# Shaping a nanobody against a Mytilus CARD domain-containing protein

The target, from a CARD domain-containing protein of Mytilus: MLHTHQIQLQKNYMMFVHGVDCKTDIADHLYQSDVLSTDEKEEICNSALTELESNRILYHILFWKGEDAYTHLLEALKHGEYQDVATEMEKTELSDQEIQLCQIGKYNKV

The starting binder, a nanobody of 114 residues: QVQLVESGGGLVQAEGSLRLSCLVSGDTISGKTVGWYRQAPGKQREFVARIYLNGSIGYADSVRGRFTISKDNSKKTLYLQMGSLQPEDTAVYYCRLFRDNSYWGQGTQVTVSS

Backbone model:
Amino acid sequence: MLHTHQIQLQKNYMMFVHGVDCKTDIADHLYQSDVLSTDEKEEICNSALTELESNRILYHILFWKGEDAYTHLLEALKHGEYQDVATEMEKTELSDQEIQLCQIGKYNKV
Amino acid sequence: QVQLVESGGGLVQAEGSLRLSCLVSGDTISGKTVGWYRQAPGKQREFVARIYLNGSIGYADSVRGRFTISKDNSKKTLYLQMGSLQPEDTAVYYCRLFRDNSYWGQGTQVTVSS
Repeated sequence: MLHTHQIQLQKNYMMFVHGVDCKTDIADHLYQSDVLSTDEKEEICNSALTELESNRILYHILFWKGEDAYTHLLEALKHGEYQDVATEMEKTELSDQEIQLCQIGKYNKV
Repeated sequence: QVQLVESGGGLVQAEGSLRLSCLVSGDTISGKTVGWYRQAPGKQREFVARIYLNGSIGYADSVRGRFTISKDNSKKTLYLQMGSLQPEDTAVYYCRLFRDNSYWGQGTQVTVSS
């Protein structure tokens, strides 16, 4: 996931983790789009996990996925009942400081 | 334990209005995501409106501008004000509380006659 997308996802962490059920259409869509492996989908959809636990696992998996992962997540949310979550995530703006950190992240002093 | 009980459903004529209530017992709704869903006969349950834990609100496109979601944290009650009702709004309406898992009410029937 691009640094800009990681910041957008992180700014929406509470809404995503506490307002979504990822075990059904979202996990299926992300598997179909090759964002999730079979093992990752099985981990997220494990019936022993609560919705909240599955959402936290999915968040951490997605954070380190490839650059297309955020676009696929937005499509999965829209396909599921969470079009409003996708809209909020898409419109989430980065500050000038956050944009600058993303552009120079490889050369940041800390 | 946690229970959600919807009320305020009924029969109403097209272009009419109705207000649904959802009483939550056994927990608070402050700082939690809550929402309304509906299911028409022979269709899948669909999202209607949601209040997120931070107070932001989302609507399905089909109800935006006609329906208003609100809550009273002290009364542990979620509301749905429905205006400009149409026959396609006929459904069983459910409230939902997002916690570790989701909790659902039993539903209240809304029937909109032409």

The site comprised target residues M14 to D21, T50 to N55 and E81 to E88, each stretch partly helix and partly loop. The nanobody met it with its three binding loops, CDR1 to CDR3, and with framework residues Y37 and F47. Numbering is sequential along each chain and follows no antibody scheme.

All structures and binding effects described here were computed, not measured. Each mutant was built on the best design so far, called the reference, and a mutation was carried forward only if it improved on that design.

## CDR2 against the target's helices and loops

Relative to the reference, at this point the starting design, L53W weakened the predicted association with the target. The binder's L53 had rested against target M14 and H18, whereas tryptophan kept only M14. The rigid indole probably could not settle between the pair as leucine had.

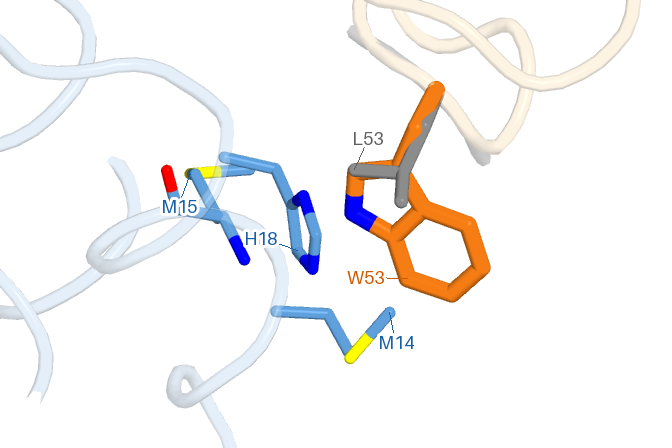
L53W beside target M14, M15 and H18, with the old side chain in gray, the new one in orange and target residues in blue. In every panel, a dashed line is a polar contact in that particular model; the discussion ignores those that don't recur across predictions.

Grafting R50M onto the reference greatly loosened its modelled grip. The arginine had formed a salt bridge with target D84, hydrogen-bonded to the backbone of E81 and leaned on Y82. The mutant could not be placed reliably on the target, so its contacts were unknown. Methionine lacks both the charge and the hydrogen-bond donors that suit this acidic patch, a likely cause of the loss.

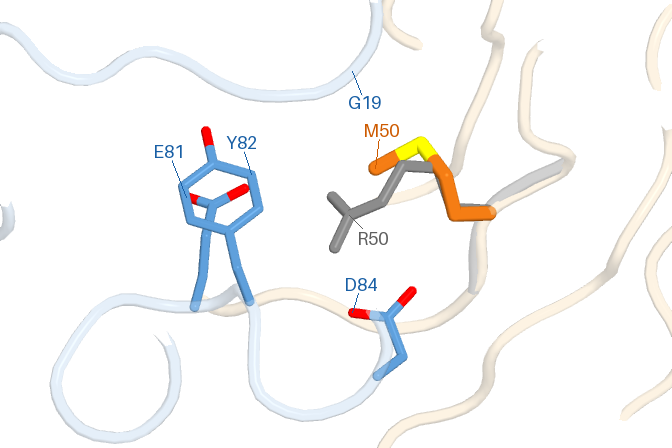
R50M, laid onto the earlier design's pose, with target G19, E81, Y82 and D84.

## CDR3 around target E51

Against the reference, R96N was predicted to leave the nanobody a poorer binder. R96 had only grazed target D21, E51 and Y82, and asparagine made no lasting contact. Elsewhere, binder R50 lost its hydrogen bond to the target's E81 backbone, while the backbone of binder F47 gained one to E81. A positive charge near D21 and E51 may have helped even without close packing.

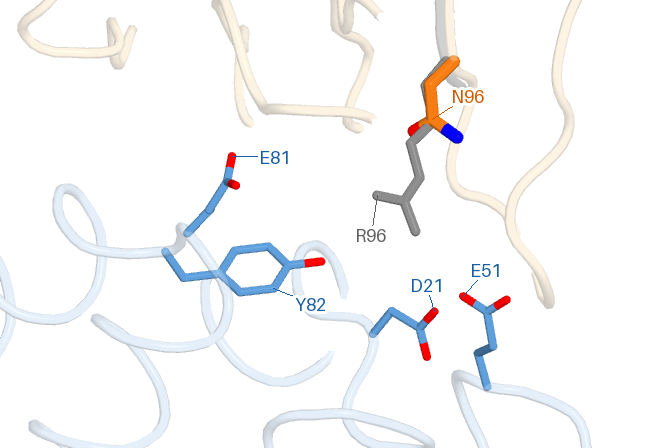
R96N with target D21, E51, E81 and Y82.

Incorporating N101T sharply reduced the predicted affinity. Asparagine had lain against target T50 and hydrogen-bonded to the backbone of E51. Threonine merely brushed E51, and binder R50 again lost its bond to the E81 backbone. Both side chains are polar, but the shorter, branched threonine presumably could not reach where the amide had.

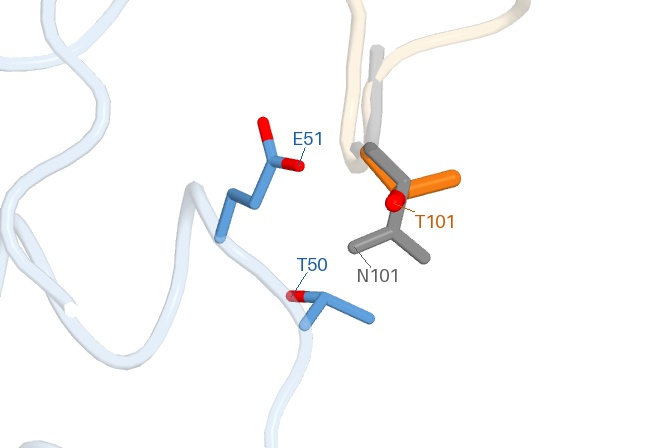
N101T with target T50 and E51.

The computed outcome of F98L was a less stable complex. Phenylalanine had packed against target G19, and leucine touched H18 and E51 as well, so the local contacts did not explain the decline. The flat ring may have fitted better over glycine, which leaves the backbone exposed, or the accompanying loss of binder R50's bond to the E81 backbone may have mattered.

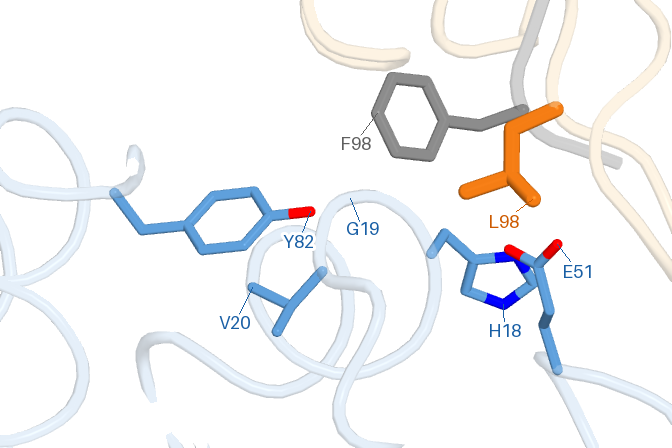
F98L with target H18, G19, V20, E51 and Y82.

Against the target, the N101R mutant was predicted to perform worse than the reference. Arginine lay against target E51 but gave up both the hydrogen bond to its backbone and the contact with T50. Threonine had lost the same interactions, which suggested that this position depended on the length and geometry of asparagine's amide.

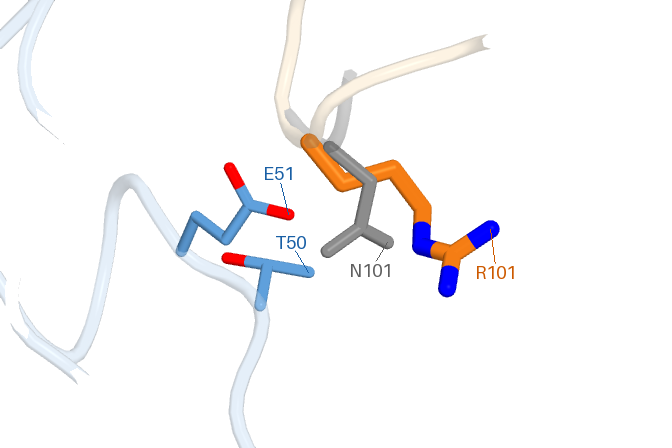
N101R with target T50 and E51.

Relative to the reference, S102G greatly weakened the modelled association. Serine had hydrogen-bonded to target E51 through both its backbone and its hydroxyl. Glycine retained only the backbone bond, and binder R50 lost its bond to the E81 backbone. The missing hydroxyl was a likely cause, perhaps compounded by the flexibility that glycine gives a loop.

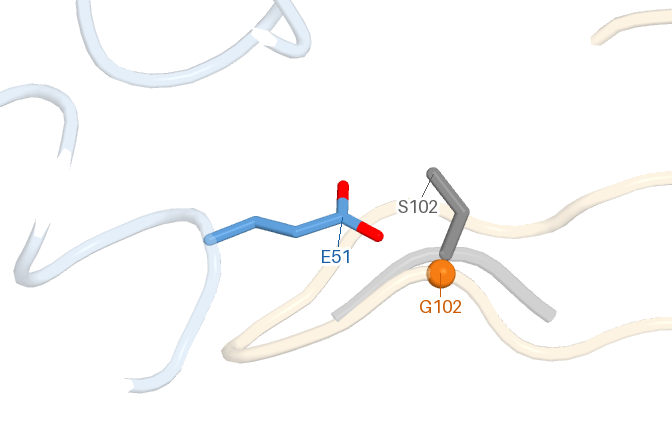
S102G with target E51.

## The hydrophobic patch and the T50 to L52 backbone

Grafting Y52W onto the reference improved its predicted grip, and this mutant replaced the starting design as the reference. In CDR2, tyrosine had contacted target M15, G19, D84 and V85 and hydrogen-bonded to D84. Tryptophan preserved all of these interactions and also reached Y82. The indole appeared to suit a largely hydrophobic patch with an acidic edge, since it offers a broader surface while still carrying a hydrogen-bond donor.

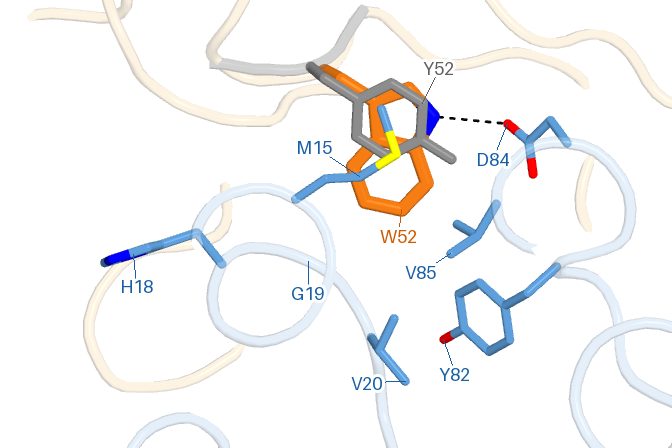
Y52W among target M15, G19, Y82, D84 and V85.

Against the new reference, D100T was predicted to make a far poorer binder. In CDR3, D100 had packed against target T50 and used its own backbone to hydrogen-bond to T50 and to the backbones of E51 and L52. No trustworthy bound arrangement emerged for the mutant. Threonine has the same backbone groups, so its branching or its lack of charge may have disturbed the loop shape that presented them.

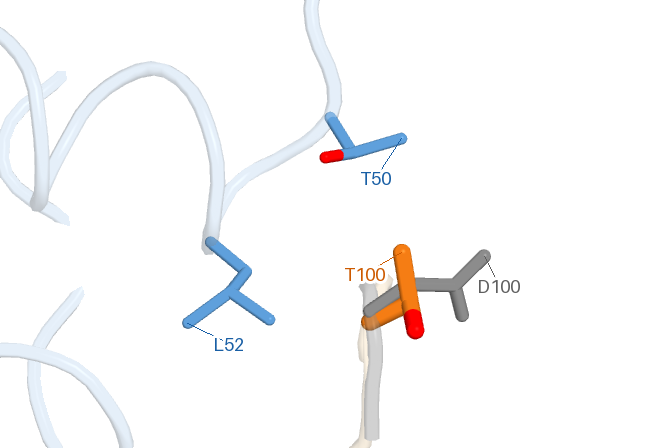
D100T with target T50 and L52.

Incorporating S56I boosted the expected affinity, and the mutation joined Y52W in the reference. This CDR2 serine had scarcely reached target M15, whereas isoleucine packed against both M15 and E88. The larger, nonpolar side chain probably covered the methionine and the aliphatic part of the glutamate, adding contact where there had been little to lose.

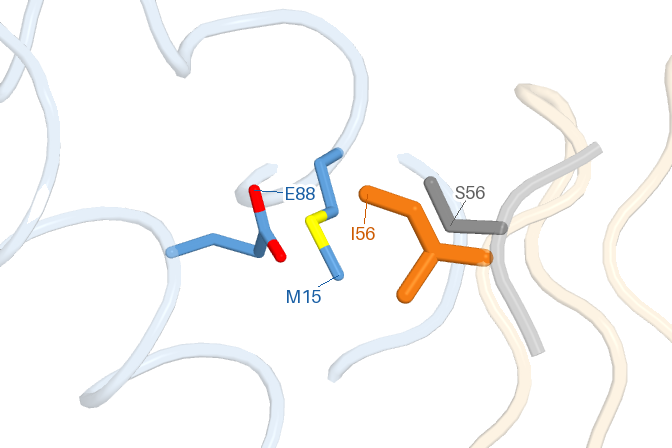
S56I with target M15 and E88.

## CDR1 and CDR2 around target H18

The modelled outcome of T33S was a strongly destabilized complex. In CDR1, threonine had hydrogen-bonded to the backbone of target H18 and rested on G19, but serine held neither contact. Binder R50 also shifted to target G19, giving up its bond to the E81 backbone, its packing with Y82 and its salt bridge with D84, while binder L53 picked up target M15. Serine retains a hydroxyl, so threonine's methyl group probably helped to orient that hydroxyl and seat the surrounding interface.

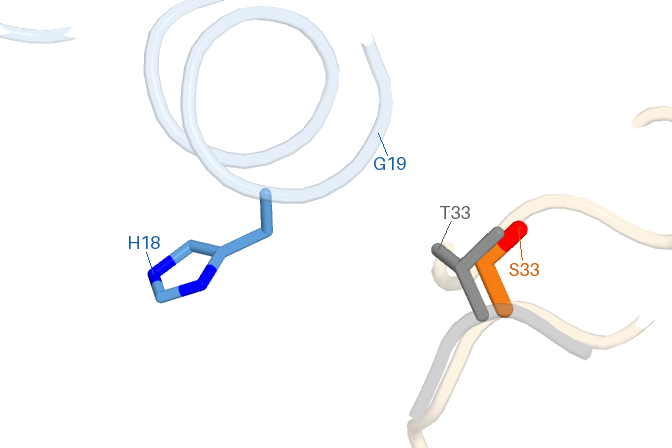
T33S with target H18 and G19.

The L53I mutant performed about on par with the reference in the predictions and was not carried forward. Isoleucine contacted target M14 and H18 as leucine had, suggesting that an aliphatic side chain of this size fitted with either branching pattern. The backbone of binder D100 lost its hydrogen bond to target T50 without evident cost.

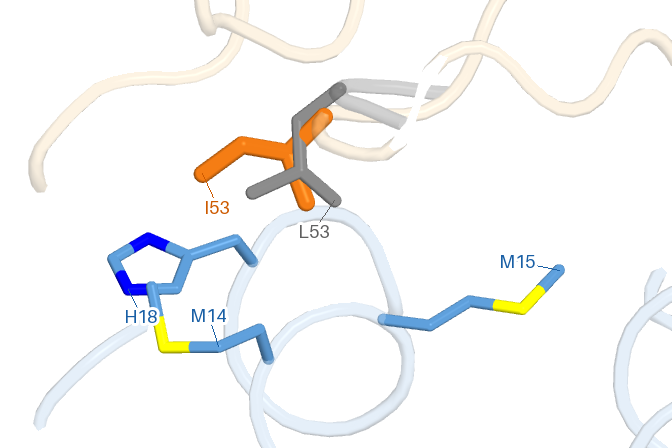
L53I with target M14, M15 and H18.

## CDR3 beside target E51 and L52

Relative to the reference that now carried W52 and I56, S102G weakened the predicted association. Once more the hydroxyl's bond to target E51 disappeared and the backbone bond survived. This time target E81 also lost its hydrogen bond and packing with binder Y37 and its salt bridge with binder R50, all present in this reference. The penalty was smaller than before, but its recurrence supported a role for the hydroxyl.

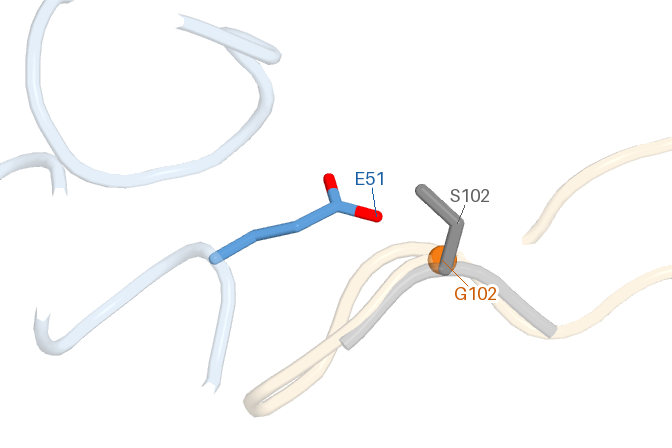
S102G beside target E51.

Grafting R99P onto the reference severely loosened its computed grip. R99 had made only glancing contact with target L52, yet the mutant's position on the target could not be established with confidence. Proline restricts the backbone and removes its amide hydrogen, so it may have distorted the loop that carried the neighbouring binder residues F98 and D100.

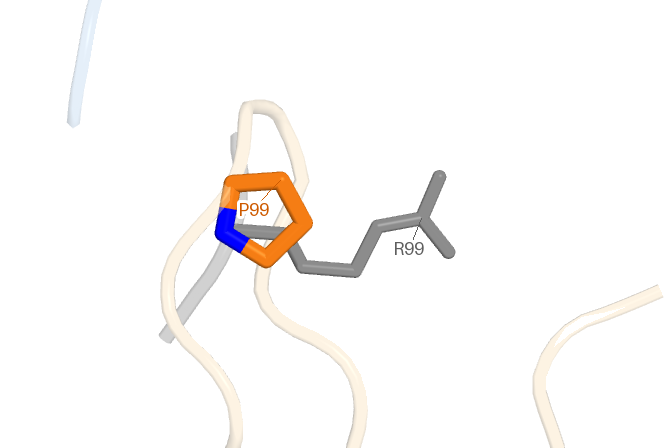
Close-up of R99P in the binder.

## CDR2 at the margins of the site

Against the reference, G58N was expected to yield a poorer binder. Glycine had hardly met target D84, whereas asparagine packed against it, and binder D100 lost its backbone hydrogen bond to target T50. L53I had lost that bond without penalty, so the contacts gave no clear explanation. One possibility was that a side chain here crowded the interface.

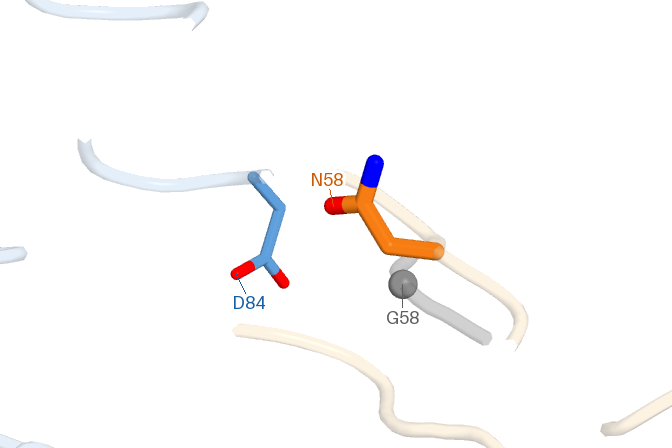
G58N with target D84.

Incorporating L53S reduced the predicted affinity. Serine only skimmed target M14 and H18, where leucine had packed against both. Taken with the tryptophan and isoleucine mutants, this suggested that position 53 needed a medium-sized hydrophobic side chain, large enough to reach both residues but compact enough to fit.

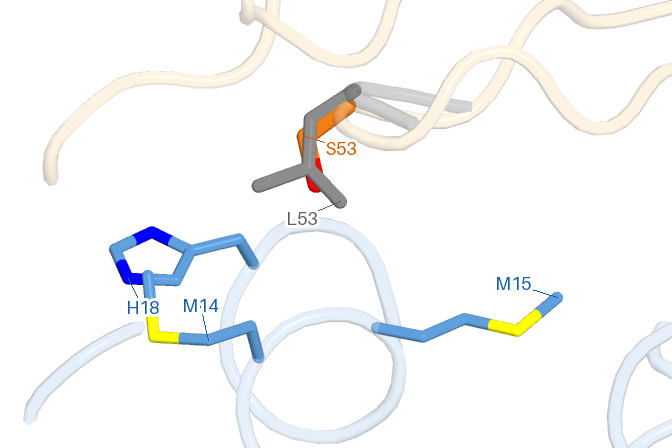
L53S with target M14, M15 and H18.

## The interface as a whole

The best design carried Y52W and S56I. It was predicted to bind far better than the starting nanobody, and its interface was modelled with confidence.

Its sequence: QVQLVESGGGLVQAEGSLRLSCLVSGDTISGKTVGWYRQAPGKQREFVARIWLNGIIGYADSVRGRFTISKDNSKKTLYLQMGSLQPEDTAVYYCRLFRDNSYWGQGTQVTVSS

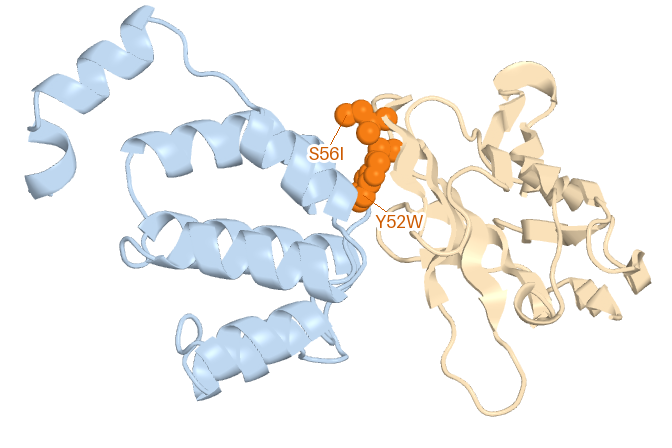
The whole final complex, with the target in pale blue, the binder in pale orange and the side chains changed by Y52W and S56I as orange spheres.

For this target, the predictions favored hydrophobic coverage around M15, supplied by the binder's CDR2. Position 52 did best with a large aromatic side chain able to hydrogen-bond to target D84, position 56 with nonpolar isoleucine, and position 53 with leucine or isoleucine against target M14 and H18.

They also favored keeping the surrounding anchors. Binder R50 supplied a positive charge for target E81 and D84, with framework Y37 and F47 against E81, while binder T33 and F98 covered target H18 and G19. Target E51 was held by the binder's D100 backbone, N101 amide and S102 hydroxyl, and in the best design by a salt bridge from R96.

The changes to avoid, by the same predictions, were loss of the binder's charge at 50 or 96, tryptophan or serine at 53, asparagine in place of G58, and mutations liable to reshape CDR3, such as R99P, D100T and S102G. Even seemingly mild exchanges at T33 and N101 carried large modelled penalties, whereas the favored mutations added packing and left the existing hydrogen bonds in place.